Designing a minibinder against a Lentisphaera phosphohistidine phosphatase

Target, the phosphatase or possibly one domain of it: MLELIILRHAHAGEALTDFDRPLRGKGREEALQVGKVFEEKNIFPDYALVSPAARTIETYDLASQNWPNCPIVQPRSIYNGSLNSLLEALSEIPEGVQRAIIVAHNPGVSFLAEELNQAHDYLGFSPADWCYMSLNIEKWEDIHPTCATVISYA

Starting binder, 89 residues: MSYVERIKKLLARMEEARKQGPKDKDELLSILLEARAIKQEAENDGDKKTAKQVNAIVKELAELVADPGDHVENSELVIMLMRRFIRNN

The site on the target has a basic pocket formed by R8, H9, R21, R55, H105 and N106, with H11, R24 and K26 nearby. Beside it lies a largely nonpolar patch of P107, S110, F111 and Y122, flanked by E114 and the loop carrying S126 and P127. The binder meets this surface with helix 3, helix 4 and the loop between them. All structures here are modelled, and every verdict on binding is a prediction drawn from them, not a measurement. Each trial is made on the running best, initially the starting binder, and every swap is in the binder.

Trial 1, D70→K with M80→P and R84→K, is predicted to be strongly unfavorable for binding. Before the swaps, loop residue D70 forms salt bridges with the target's R8 and R21, while on helix 4 M80 rests on P107 and F111 and R84 pairs with E114. The variant cannot be placed reliably, so its contacts are unknown. A lysine facing arginines and a proline within a helix are both plausible causes.

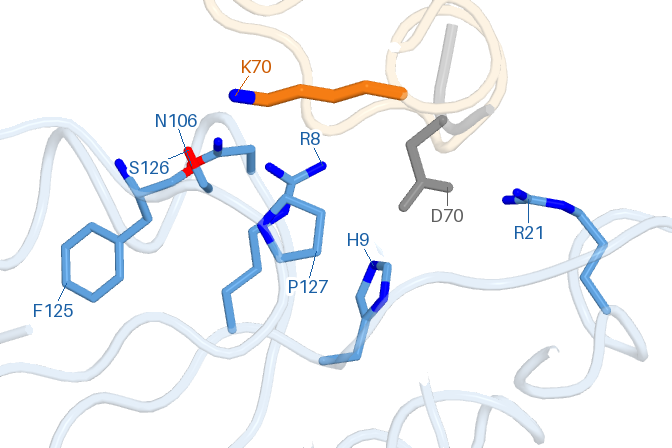
D70→K near target R8, H9 and R21, with the variant laid onto the earlier pose, the old side chain gray, the new one orange and target residues blue. Dashes in these pictures mark polar contacts in a single prediction; the description keeps to bonds found in a majority of the models.

Trial 2, N74→D with M80→Q, ranks above the running best in predicted binding, and both swaps are carried forward. On helix 4, the hydrogen bond from N74 to the target's R8 becomes a salt bridge from D74. Q80 keeps methionine's packing against P107 and F111, and the binder's D67 gains a salt bridge to K26. Extra negative charge beside a basic pocket is the likeliest explanation, though neither swap is tested alone.

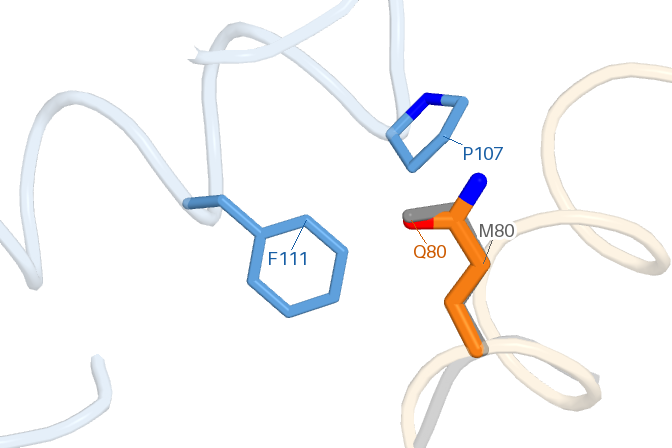
M80→Q beside target P107 and F111.

Trial 3 makes D67→Q and D74→Y, which the model says likely diminishes binding greatly. In the running best, loop residue D67 hydrogen-bonds to the target's H11 and pairs with R24 and K26, while D74 pairs with R8. No dependable pose emerges for the variant. Both replacements are neutral, so the loss probably reflects weaker charge complementarity, perhaps with crowding by the tyrosine.

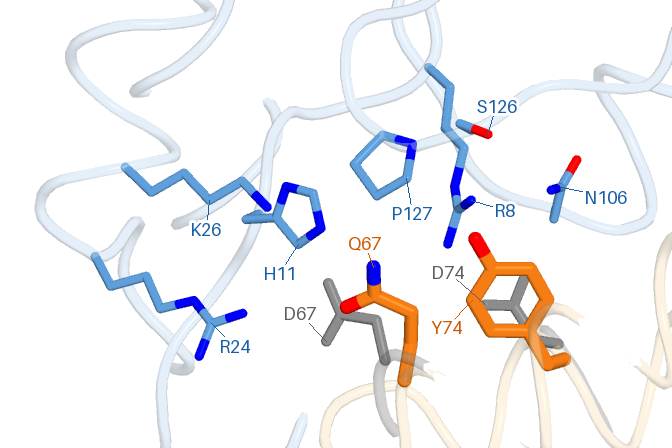
D74→Y and D67→Q with target R8, H11, R24 and K26.

In trial 4, E76→Y, Q80→H and R84→K on helix 4 are together predicted to be very unfavorable. Y76 only grazes the target's P107, where E76 packs. H80 keeps F111 and adds a hydrogen bond to E114 but leaves P107, and K84 preserves the salt bridge to E114. Elsewhere the binder's E73 loses H9 and its D67 loses K26, suggesting that a looser hold on P107 shifts how the binder sits at the pocket.

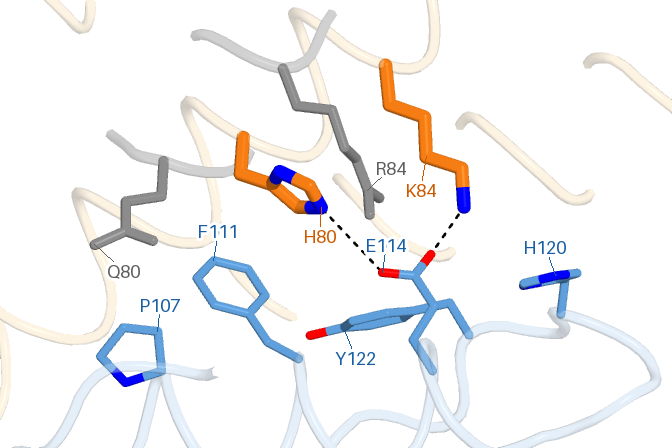
Q80→H and R84→K with target P107, F111 and E114.

Trial 5, A56→P with E63→R on helix 3, comes out better than the running best in the model, and both swaps stay. P56 lies against the target's Y122 as alanine does. E63 by now scarcely reaches S126, whereas the longer R63 hydrogen-bonds to it. That bond may account for the gain, although a contribution from the proline cannot be excluded.

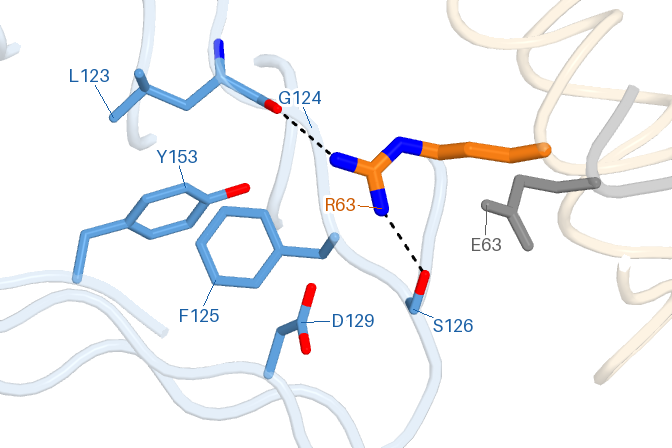
E63→R beside target G124, F125, S126 and D129.

Trial 6 combines D70→L, D74→K and L81→W, and the model expects much weaker binding. Beforehand, D70 sits against the target's H9 and pairs with R21 and R55, D74 engages R8 and N106, and L81 on helix 4 packs against F111 and Y122. The variant's placement is too uncertain to read. Removing one acid and reversing the charge of another probably costs attraction to the pocket, and the tryptophan's effect cannot be separated out.

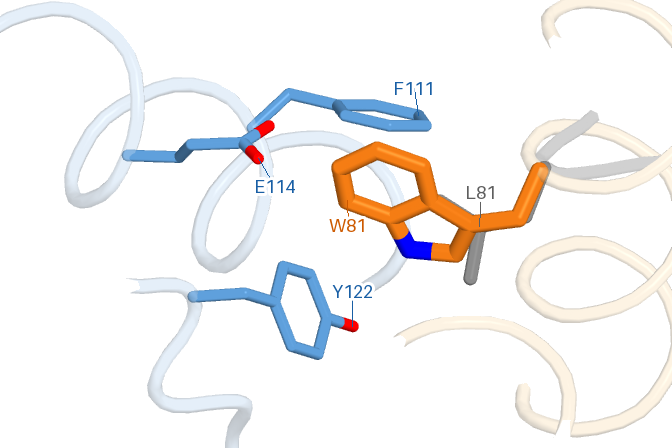
L81→W near target F111, E114 and Y122, with the variant laid onto the earlier pose.

Trial 7, D70→G, E73→K and L77→M, is computed to be highly unfavorable for binding. E73 reaches from helix 4 into the target's pocket, forming salt bridges with R8 and R55 and hydrogen bonds with H9, H105 and the N106 backbone. K73 merely brushes the target's N80 and N106, and G70 holds no lasting contact. M77 adds Y122 to leucine's packing on P107, S110 and F111, but this apparently cannot offset the lost acids.

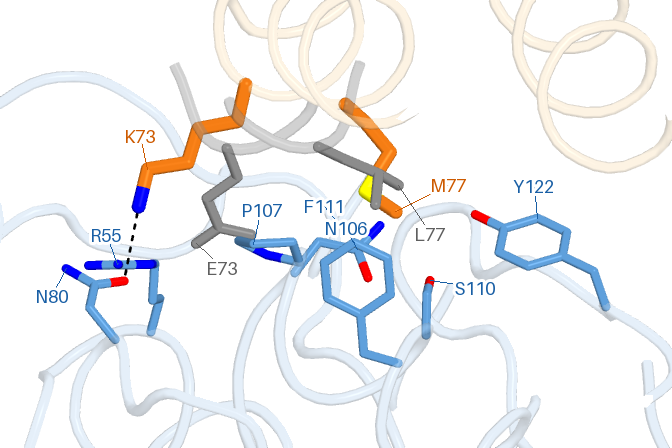
E73→K and L77→M with target R55, N106, P107, F111 and Y122.

Trial 8, D70→S, E76→H and L77→V, falls far below the running best in predicted binding. S70 gives up aspartate's salt bridges and only skims the target's R8, H11 and P127. H76 still packs on P107, but the shorter V77 touches N106 and P107 without reaching S110 or F111. The binder's E73 also loses its hydrogen bond to H105, so both pocket and patch appear less well served.

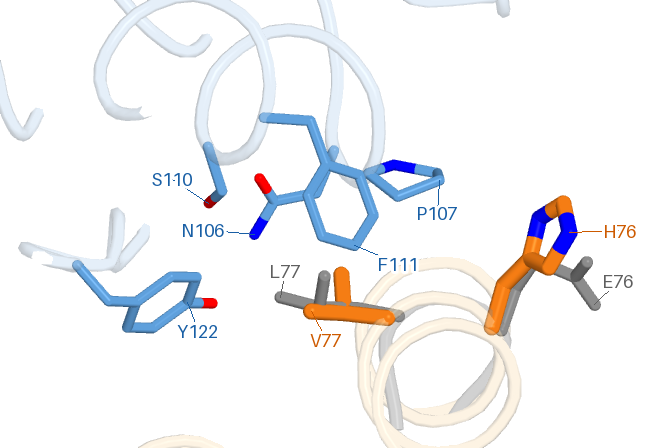
L77→V and E76→H with target N106, P107, S110 and F111.

Trial 9 pairs E73→T with L77→V, which by the model's account likely reduces binding sharply. Short and uncharged, T73 retains only packing against the target's N106, and V77 again falls short of S110 and F111. A new hydrogen bond from the binder's K59 to the Y122 backbone evidently does not compensate.

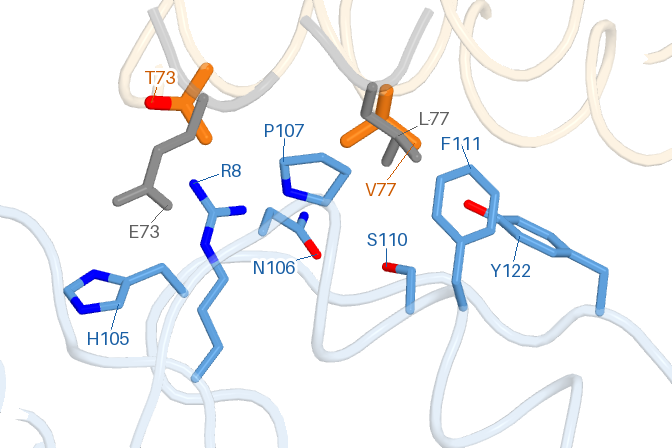
E73→T and L77→V with target R8, H105, N106, P107 and F111.

In trial 10, R63→Y with R84→V is predicted to be unfavorable. Y63 trades the hydrogen bond to the target's S126 for packing on S126 and P127. V84 cannot pair with E114 and hardly meets F111, and the binder's L77 slips off S110. These outer positions seem to benefit from long polar side chains, though the cost cannot be divided between them.

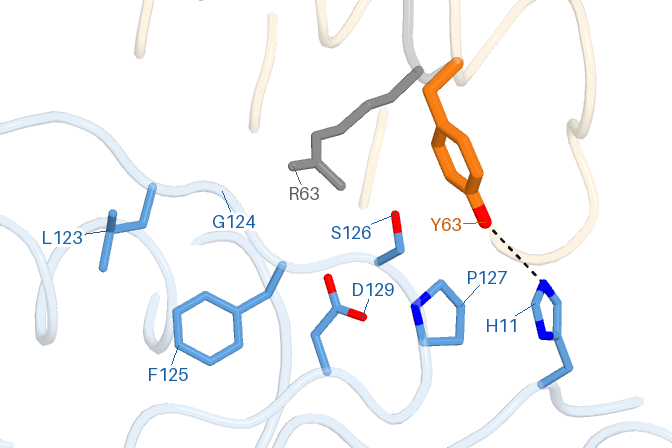
R63→Y beside target H11, S126 and P127.

Trial 11, E76→G with Q80→N, is modelled as worse than the running best. Both original side chains lie against the target's P107. Glycine makes no stable contact, and the shorter asparagine keeps only F111. Uncovering P107 probably explains the decline, and glycine may also destabilize helix 4.

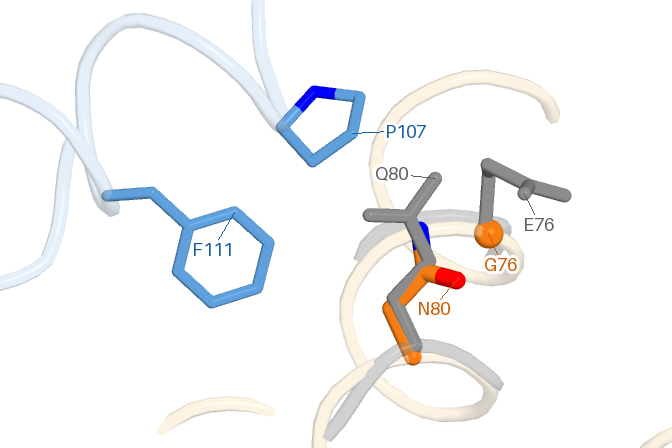
Q80→N and E76→G beside target P107 and F111.

Trial 12 makes E73→T and Q80→N, and the model points to a large loss of binding. T73 again keeps only the target's N106, while the binder's N80 makes marginal contact with P107 and F111. E76 comes off P107 and L77 off S110. Since Q80→N also appears in the milder decline of trial 11, losing the glutamate at 73 is probably the greater cost.

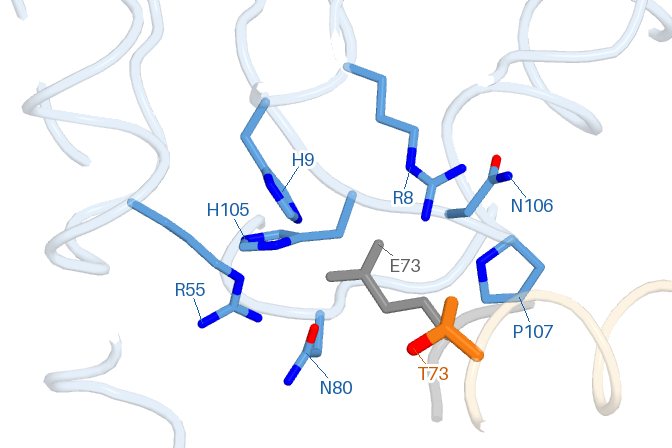
E73→T with target R8, H9, R55, H105 and N106.

Trial 13, E73→F with E76→D, is predicted to be strongly unfavorable for binding. F73 abandons the pocket's polar network and settles against the target's D18 and N80, while the shorter D76 no longer holds P107. An aromatic ring offers bulk but none of the charge pairing that the pocket seems to require.

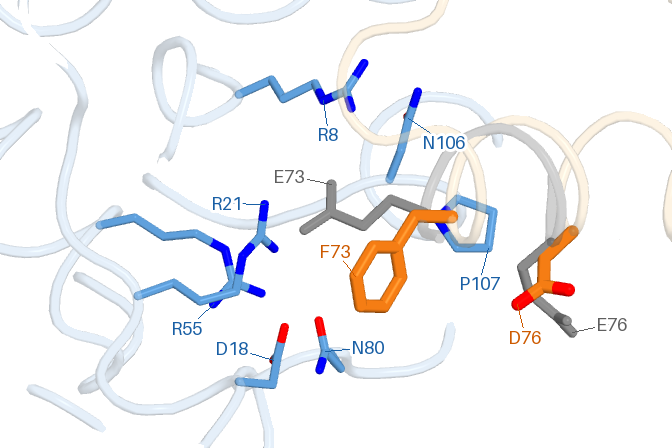
E73→F and E76→D with target R8, D18, R55, N80 and P107.

Trial 14, P22→N, G69→S and L77→F, improves on the running best in predicted binding, and all three are carried forward. F77 keeps the target's P107, S110 and F111 and extends to N106 and Y122. In the loop, G69 has only glancing contacts, whereas S69 makes a backbone hydrogen bond to R21. Position 22, in another loop, has no persistent target contact with either residue. There are costs: D74 loses N106, L81 loses Y122, and R63 approaches the like-charged R8. Fuller coverage of the patch and the loop's new bond plausibly outweigh them, but no swap is isolated.

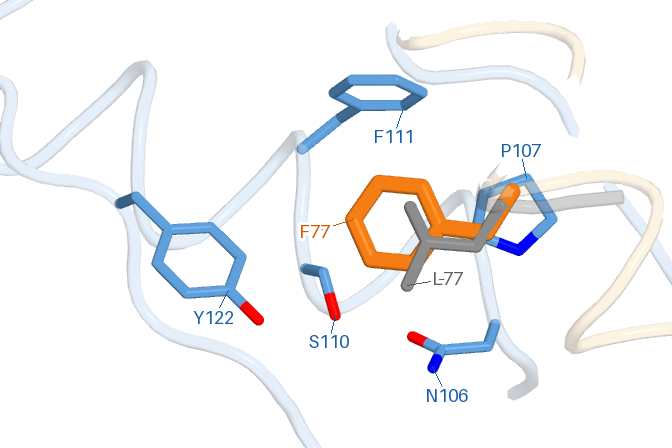
L77→F with target N106, P107, S110, F111 and Y122.

Trial 15 combines P56→L with E73→S, which the model says likely weakens binding a great deal. L56 still packs on the target's Y122, though the binder's K59 no longer does. Of glutamate's network, S73 keeps only the hydrogen bond to the N106 backbone. D70 picks up a salt bridge with R8, which apparently cannot stand in for a carboxylate within the pocket.

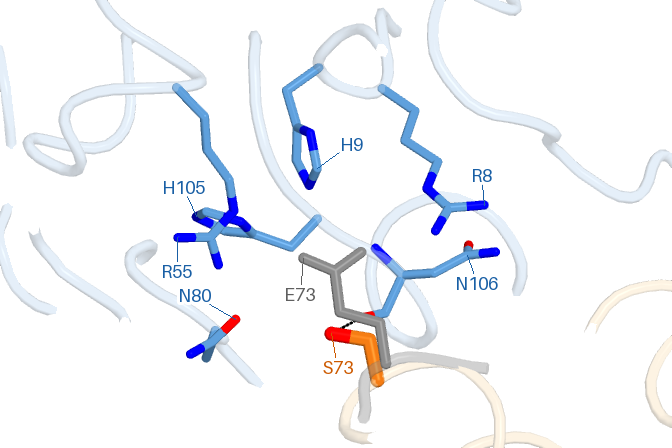
E73→S with target R8, H9, R55, H105 and N106.

In trial 16, P56→A with E73→D is computed to be very unfavorable. A56 restores the starting residue and still touches the target's Y122. D73 keeps the negative charge yet makes no sustained target contact, and the binder also loses the S69 bond to R21 and the E76 packing on P107. Aspartate is one methylene shorter than glutamate, which suggests that reach matters here as well as charge.

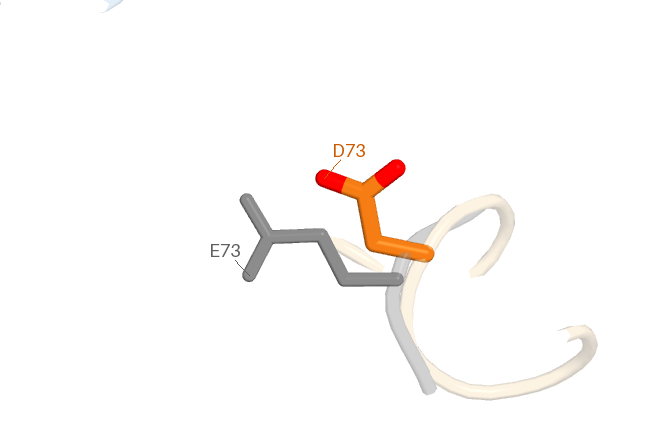
E73→D, with the earlier binder laid onto the new pose and no target residue near enough to draw.

The best design overall comes from trial 14 and carries P22→N, A56→P, E63→R, G69→S, N74→D, L77→F and M80→Q. It is predicted to bind far better than the starting binder, with a confidently modelled interface.

Final sequence: MSYVERIKKLLARMEEARKQGNKDKDELLSILLEARAIKQEAENDGDKKTAKQVNPIVKELARLVADPSDHVEDSEFVIQLMRRFIRNN

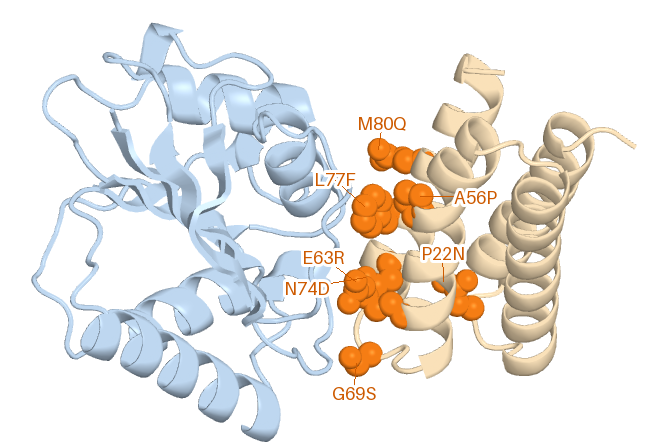
The final complex, with the target pale blue, the binder pale orange and side chains that differ from the start as orange spheres.

The predictions favor, above all, a glutamate at binder position 73, long enough to engage the target's R8, R55, H9, H105 and N106. Every variant replacing it fares far worse in the model, though each also carries other swaps. Around it they favor acids: D70 for R21, D74 for R8 and D67 near H11, with S69 bonding to R21 through the backbone. On the nonpolar patch they favor a large hydrophobic side chain such as phenylalanine at 77, supported by E76 against P107 and by Q80 and L81 against F111. At the edges, binder residues 56, 59 and 60 cover Y122, R63 bonds to S126, and a basic residue at 84 pairs with E114. The predictions argue against neutralizing or reversing the acids facing the pocket, shortening the side chains at 73, 76 or 77, and placing proline or glycine within helix 4.